# Mutations in a minibinder against a Methanobrevibacter MarR family regulator

The target was a MarR family transcriptional regulator from Methanobrevibacter.

Target sequence: MKFKSITELPNKELKNTPFEFIILKLSDICIVALNKQFKDLDITLNQANFLIVINTEKSIPQSYISQLLNIHGGSVTKALKRLENKNLVEIFPDPKNKSKNIVKITEKGKEVTKEFVKIINQIEDEIFSEYTNEEKEKLKVTLRELSKKYYELNP

Starting binder sequence: SSSGSSIFLELTLLLLFIKAAFDVAAEAASQGLSEEEARKELRRRLENIEKFVEPWEKFFKEVKEEEQ

The two are predicted to dock like this:
Amino acid sequence: MKFKSITELPNKELKNTPFEFIILKLSDICIVALNKQFKDLDITLNQANFLIVINTEKSIPQSYISQLLNIHGGSVTKALKRLENKNLVEIFPDPKNKSKNIVKITEKGKEVTKEFVKIINQIEDEIFSEYTNEEKEKLKVTLRELSKKYYELNP
Amino acid sequence: SSSGSSIFLELTLLLLFIKAAFDVAAEAASQGLSEEEARKELRRRLENIEKFVEPWEKFFKEVKEEEQ
Repeated sequence: MKFKSITELPNKELKNTPFEFIILKLSDICIVALNKQFKDLDITLNQANFLIVINTEKSIPQSYISQLLNIHGGSVTKALKRLENKNLVEIFPDPKNKSKNIVKITEKGKEVTKEFVKIINQIEDEIFSEYTNEEKEKLKVTLRELSKKYYELNP
Repeated sequence: SSSGSSIFLELTLLLLFIKAAFDVAAEAASQGLSEEEARKELRRRLENIEKFVEPWEKFFKEVKEEEQ
């Protein structure tokens, strides 16, 4: 409509397209496509990202999720409540500060998170099936170096 | 780096860094933050994101190895 999809641009026009715009548009497209793939898990991609963060620690402060993902605290509270209603997480007061909450993943939550990651890995293998391992590693290194440059330059 | 990371993880990390930069720039404009205040806030957010790179890499790798 207002902008062409990134997949519709000829390669020669990519040099005139800001890199950050390409990444942001790709992210939007990927979120929609992945949510369709995950509807059998009855969670969204955003909810799965919450579960991954919580699963990497045994329990974490609720406020840490909003800091890590840079999401407004009210949106985090709503997402966690939905996950709690599905028995994927438990939420309880922080013993040291009862005005704050601690979040812990349940065994069911661990299983759902693991299945989510399996789907992601399978999709990646399919999309990049024509790439050699060397090509995939080079892409990963390039993406990490761009992330580091963004961190170090701190515009 | 090792073959422990996924392309999805690398793209997600880059996206989170870019989003943090855009969000801090918008907050600086709306709240009148100085350049120094904005830079300090961005560094804080980037440091938080970086703390979870290794755990994410480990978890994605573990799941992929279990599939094989």

All structures and effects below were computed by a structure prediction model rather than measured, and real binding may differ.

1. Mutating binder Phe17 to Leu had a neutral predicted effect, and the starting design remained the running best. The ring had lain against target Ser147, Tyr150 and Tyr151. Leucine gave up only Tyr151, suggesting that a smaller hydrophobic side chain could serve here.

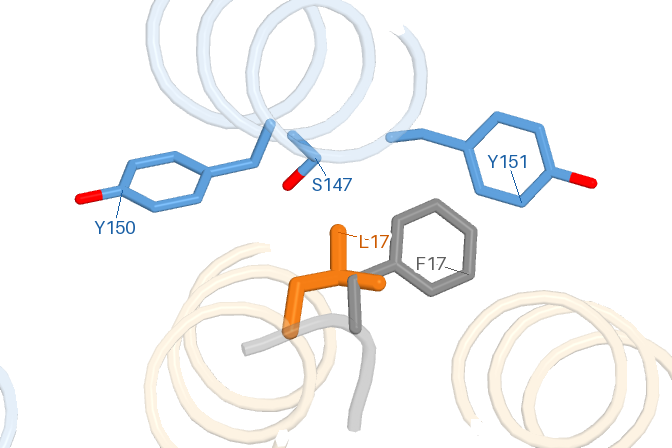
Phe17 to Leu, with the old side chain in gray, the new one in orange and target Ser147, Tyr150 and Tyr151 in blue. Throughout, dashed lines are the polar contacts of just the one model drawn; the text follows the consensus of the predictions, so the two can differ.

2. Ser3 to Gly, in the binder's N-terminal loop, left predicted binding about the same and was not kept. Serine had only grazed target Glu137 and Lys140, so there was probably little to lose when glycine made no lasting contact.

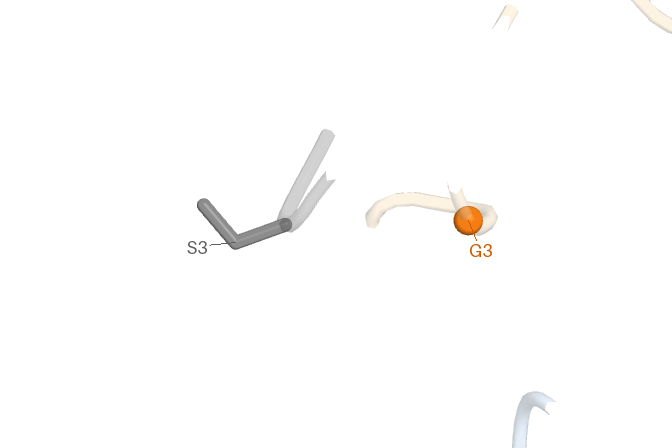
Ser3 to Gly, with the old binder laid onto the new pose and no target residue near enough to draw.

3. The binder with Leu14 to Val and Glu66 to Tyr was expected to be weaker and was dropped. Leu14 had nestled against target Phe19, Leu146 and Ser147, while Glu66 had formed a salt bridge with target Lys114. The mutant could not be placed reliably, so its contacts were unknown. Valine is shorter and less suited to a helix, and tyrosine lacks the charge, so either mutation could have been responsible.

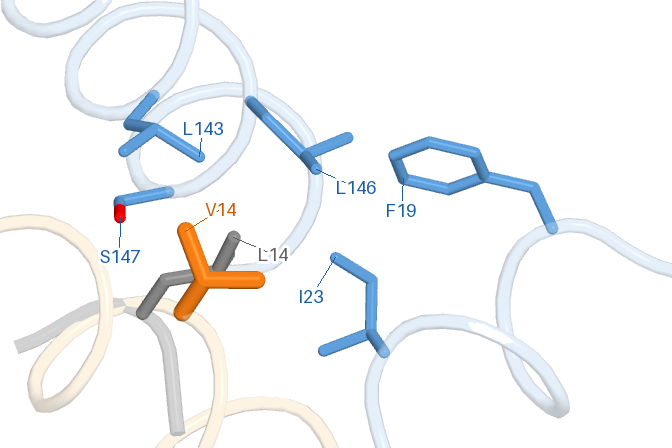
Leu14 to Val among target Phe19, Ile23, Leu143, Leu146 and Ser147.

4. Pairing Asp23 to Lys with Phe52 to Leu made no clear difference to the binder's predicted affinity, and neither was retained. Asp23 had no regular partner, and lysine only brushed target Asn70 and Ile71. At position 52, leucine preserved the ring's contact with target Leu68 but not those with Glu57 and Tyr64.

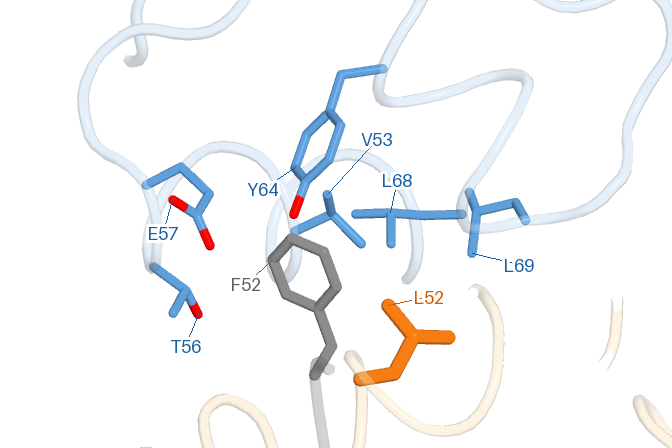
Phe52 to Leu near target Val53, Glu57, Tyr64, Leu68 and Leu69.

5. With binder Glu10 to Pro and Phe59 to Tyr, the modelled interface deteriorated, and the running best stood. Glu10 had rested against target Lys140 and Leu143 and formed a salt bridge with Arg144, while Phe59 had met target Asn55, Thr113, Lys114 and Val117. No dependable bound structure emerged for the mutant. Proline removes the charge and tends to disrupt helices, making it a plausible cause, but the tyrosine's added hydroxyl could not be ruled out.

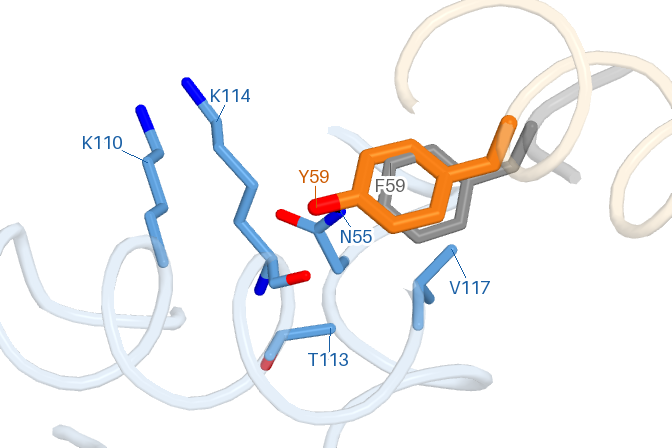
Phe59 to Tyr beside target Asn55, Lys110, Thr113, Lys114 and Val117.

6. Arg39 to Leu, in the binder's second helix, was neutral in the model and was set aside. Both side chains touched target Asn154, a contact that apparently needed no positive charge.

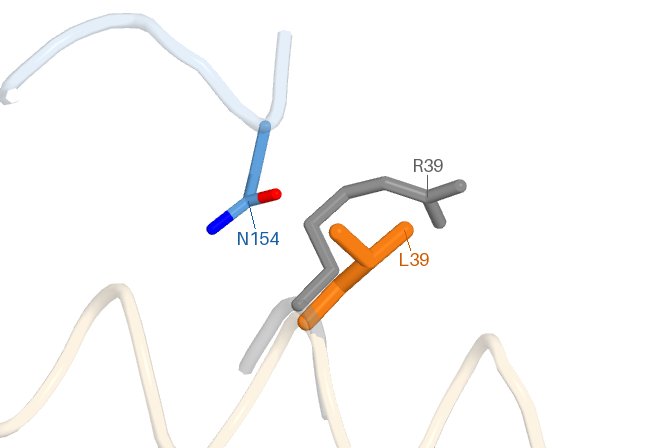
Arg39 to Leu next to target Asn154.

7. Leu13 to Arg, in the binder's first helix, had a large positive predicted effect, and this mutant became the running best. Like leucine, arginine lay against target Ser147, but it also came close to target Arg144, whose like charge would ordinarily repel it. These local contacts did not explain the gain. Elsewhere, some contacts were lost, while binder Leu46 gained packing with target Tyr150 and a backbone hydrogen bond to Tyr151, and binder Phe52 reached target Asn49. A shift in how the binder sat may have contributed.

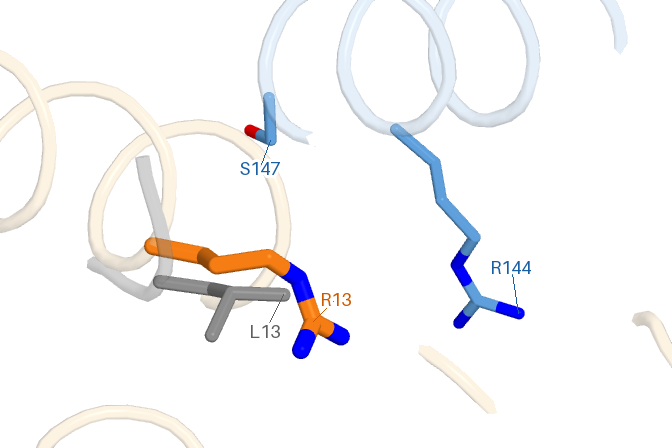
Leu13 to Arg beside target Arg144 and Ser147.

8. Adding Lys19 to Asn left the binder about as likely to bind, by the model, and the mutation was not adopted. Either residue only skimmed target Leu24, a nonpolar side chain with little to offer a charge or an amide.

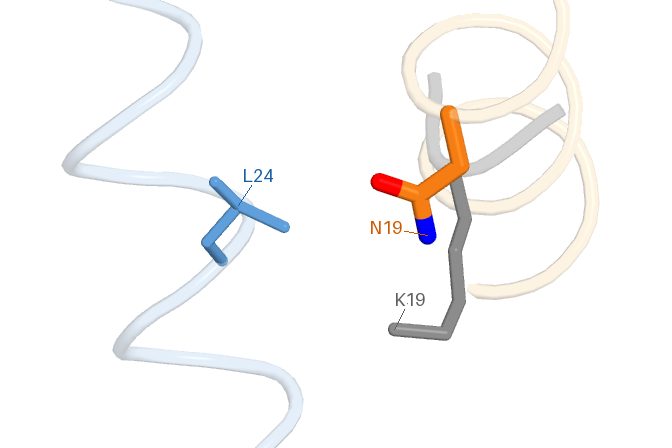
Lys19 to Asn near target Leu24.

9. Binder Phe22 to Arg gave no predicted advantage, so phenylalanine stayed. A faint contact with target Leu24 gave way to a salt bridge with target Glu20. Surface salt bridges compete with water, which may be why this one added little.

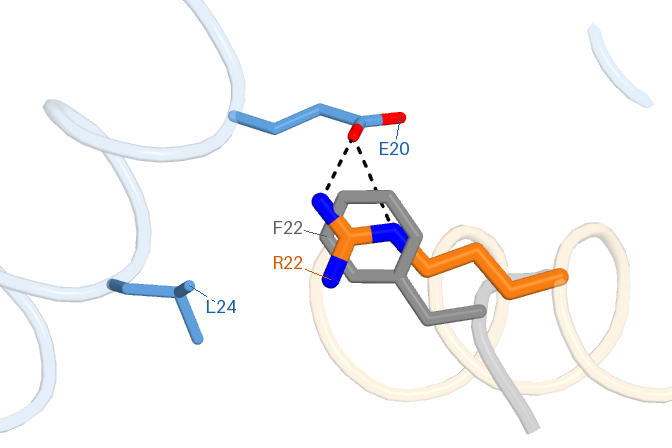
Phe22 to Arg with target Glu20 and Leu24.

10. After binder Arg43 to Tyr, the modelled interface was about as good as before, and the running best was unchanged. Tyrosine kept arginine's contact with target Tyr151 and added a hydrogen bond to that residue's backbone, without evident benefit.

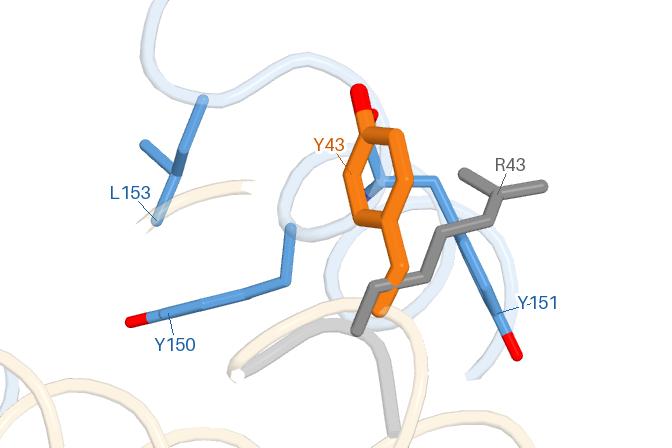
Arg43 to Tyr alongside target Tyr150, Tyr151 and Leu153.

11. The Leu15 to Ala mutant was expected to be a stronger binder and became the running best, with Arg13 retained. Leucine had pressed against target Ile23 and Ser27, which alanine scarcely reached. However, binder Phe8 now met target Cys30, binder Leu11 met target Ser27, and binder Trp56 met target Ala48. Removing bulk may have let the first helix settle more snugly.

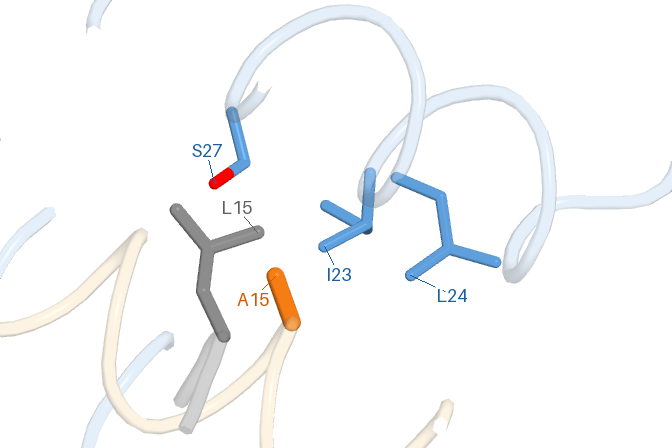
Leu15 to Ala facing target Ile23, Leu24 and Ser27.

12. Ala21 to Arg, further along the binder's first helix, had no clear predicted effect, and the running best held. Alanine had touched target Tyr150, whereas arginine reached both Tyr150 and Leu153 and hydrogen-bonded to their backbones. Binder Leu46 lost its packing with target Tyr150 and its backbone bond to Tyr151, perhaps cancelling any benefit.

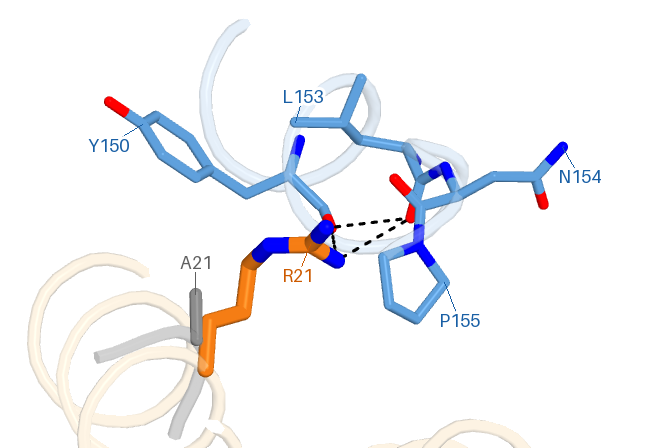
Ala21 to Arg near target Tyr150, Leu153, Asn154 and Pro155.

13. Combining Ala21 to Arg with Pro55 to Leu made the binder more likely to bind, by the model, and both mutations entered the running best. Arginine again met target Tyr150 and Leu153, bonding to the Tyr150 backbone, and leucine kept proline's contact with target Val53. Binder Arg44 gained a hydrogen bond to target Asn70, and binder Asn48 gained one to the backbone of target Gln67. Replacing proline may have made the second helix more regular. Since arginine alone had been neutral, leucine appeared to matter, either by itself or as part of the pair.

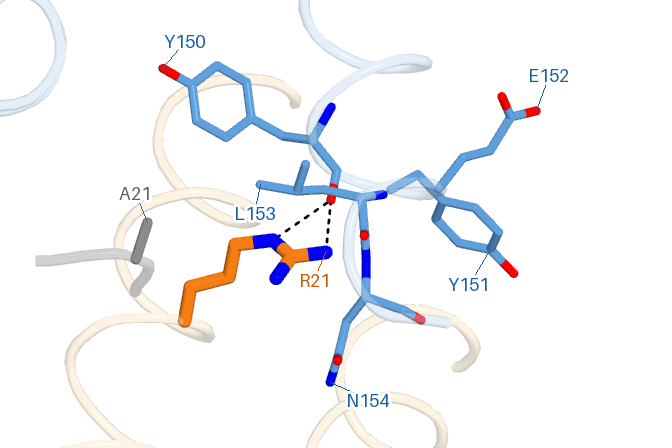
Ala21 to Arg beside target Tyr150, Tyr151, Glu152, Leu153 and Asn154.

14. Binder Trp56 to Gln left expected affinity roughly level and was not carried forward. Glutamine kept the hydrogen bond to target Asn49 and the contact with Ile52, but lost the ring's packing with target Ala48, Phe116 and Val117. The retained interactions may have been enough.

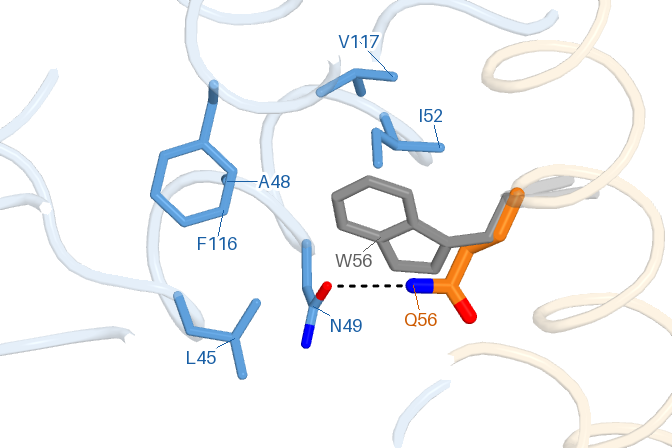
Trp56 to Gln among target Ala48, Asn49, Ile52, Phe116 and Val117.

15. For binder Thr12 to His, the predicted effect was negligible, and threonine remained. It had lacked a consistent partner, whereas the longer histidine hydrogen-bonded to target Ser27. That bond may merely have replaced one with water.

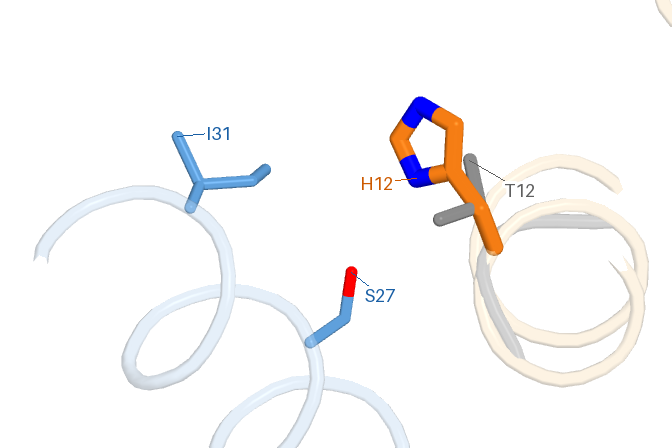
Thr12 to His near target Ser27 and Ile31.

16. Ser5 to Tyr, in the binder's N-terminal loop, was expected to bind about as well as the running best and did not replace it. A backbone hydrogen bond to target Lys140 dwindled to a glancing contact, suggesting that the bond was dispensable.

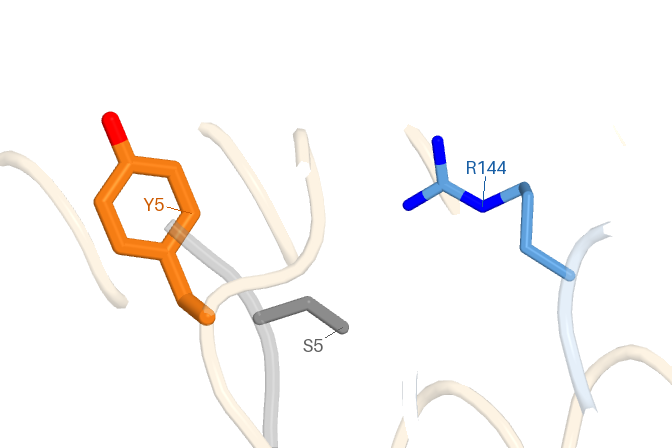
Ser5 to Tyr with target Arg144.

17. With binder Glu66 to Asp, the modelled interface neither improved nor deteriorated, and glutamate was kept. The shorter acid still formed the salt bridge with target Lys114, so either length seemed to suit this site.

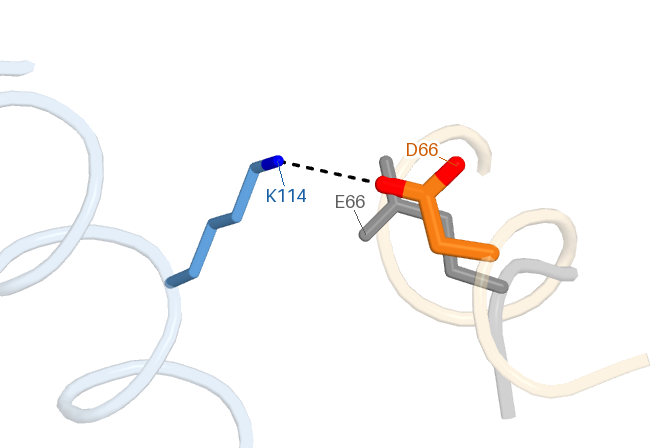
Glu66 to Asp opposite target Lys114.

18. Mutating binder Arg21 to Ile left predicted binding much the same, and arginine stayed. Isoleucine still leaned on target Tyr150 but lost the bond to its backbone and the contact with target Leu153. Those interactions were therefore probably not essential to the gain seen with Leu55.

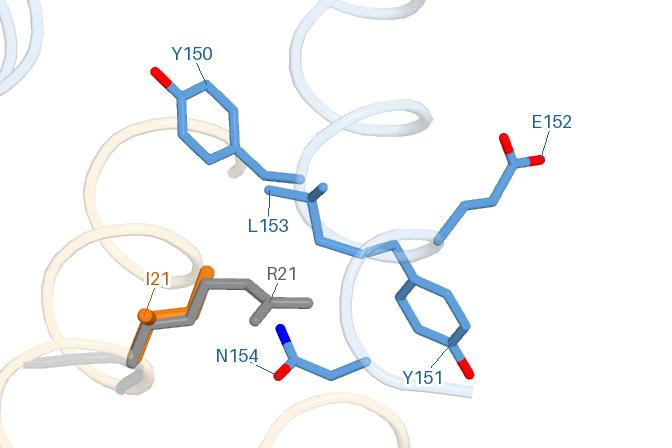
Arg21 to Ile beside target Tyr150, Tyr151, Glu152, Leu153 and Asn154.

The best design overall was mutant 13, which carried Leu13 to Arg, Leu15 to Ala, Ala21 to Arg and Pro55 to Leu. It was expected to be a far stronger binder than the starting design, and its interface was predicted with confidence.

Final binder sequence: SSSGSSIFLELTRLALFIKARFDVAAEAASQGLSEEEARKELRRRLENIEKFVELWEKFFKEVKEEEQ

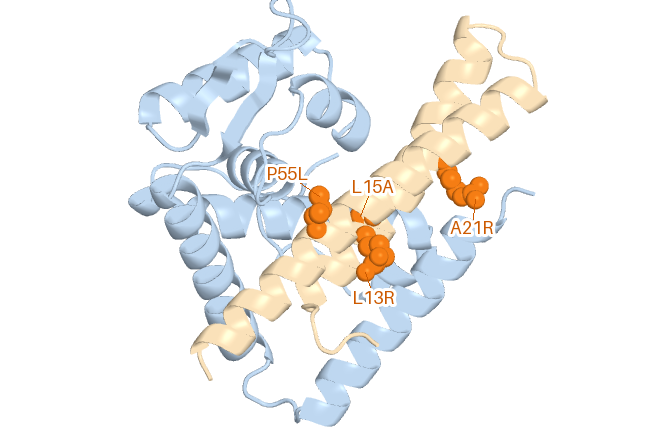
The whole final complex, with the target in pale blue, the binder in pale orange and the side chains that differ from the start as orange spheres.

Against this target, the predictions favored two helices presenting largely hydrophobic faces. On the first, binder Ile7 met target Phe128 and Leu139, binder Phe8 met target Leu34 and Ile120, and binder Leu14 and Ile18 lay against target Ile23 and Tyr150. On the second, binder Phe52, Trp56, Phe59, Phe60 and Val63 covered a surface including target Ile52, Leu68 and Val117, although Leu52 and Gln56 were tolerated in the binder. Acidic side chains completed the interface, with binder Glu10 and Glu57 pairing with target Arg144, and Glu or Asp at binder position 66 with target Lys114.

Within the binder, the model preferred arginine to leucine at 13, a small side chain at 15, and leucine to proline at 55 when accompanied by arginine or isoleucine at 21. Extra polar contacts from positions 12, 22 and 43 brought no predicted gain. The combinations to avoid were Val14 with Tyr66 and Pro10 with Tyr59, each of which removed a salt-bridging acid and put a poor helix former in the first helix.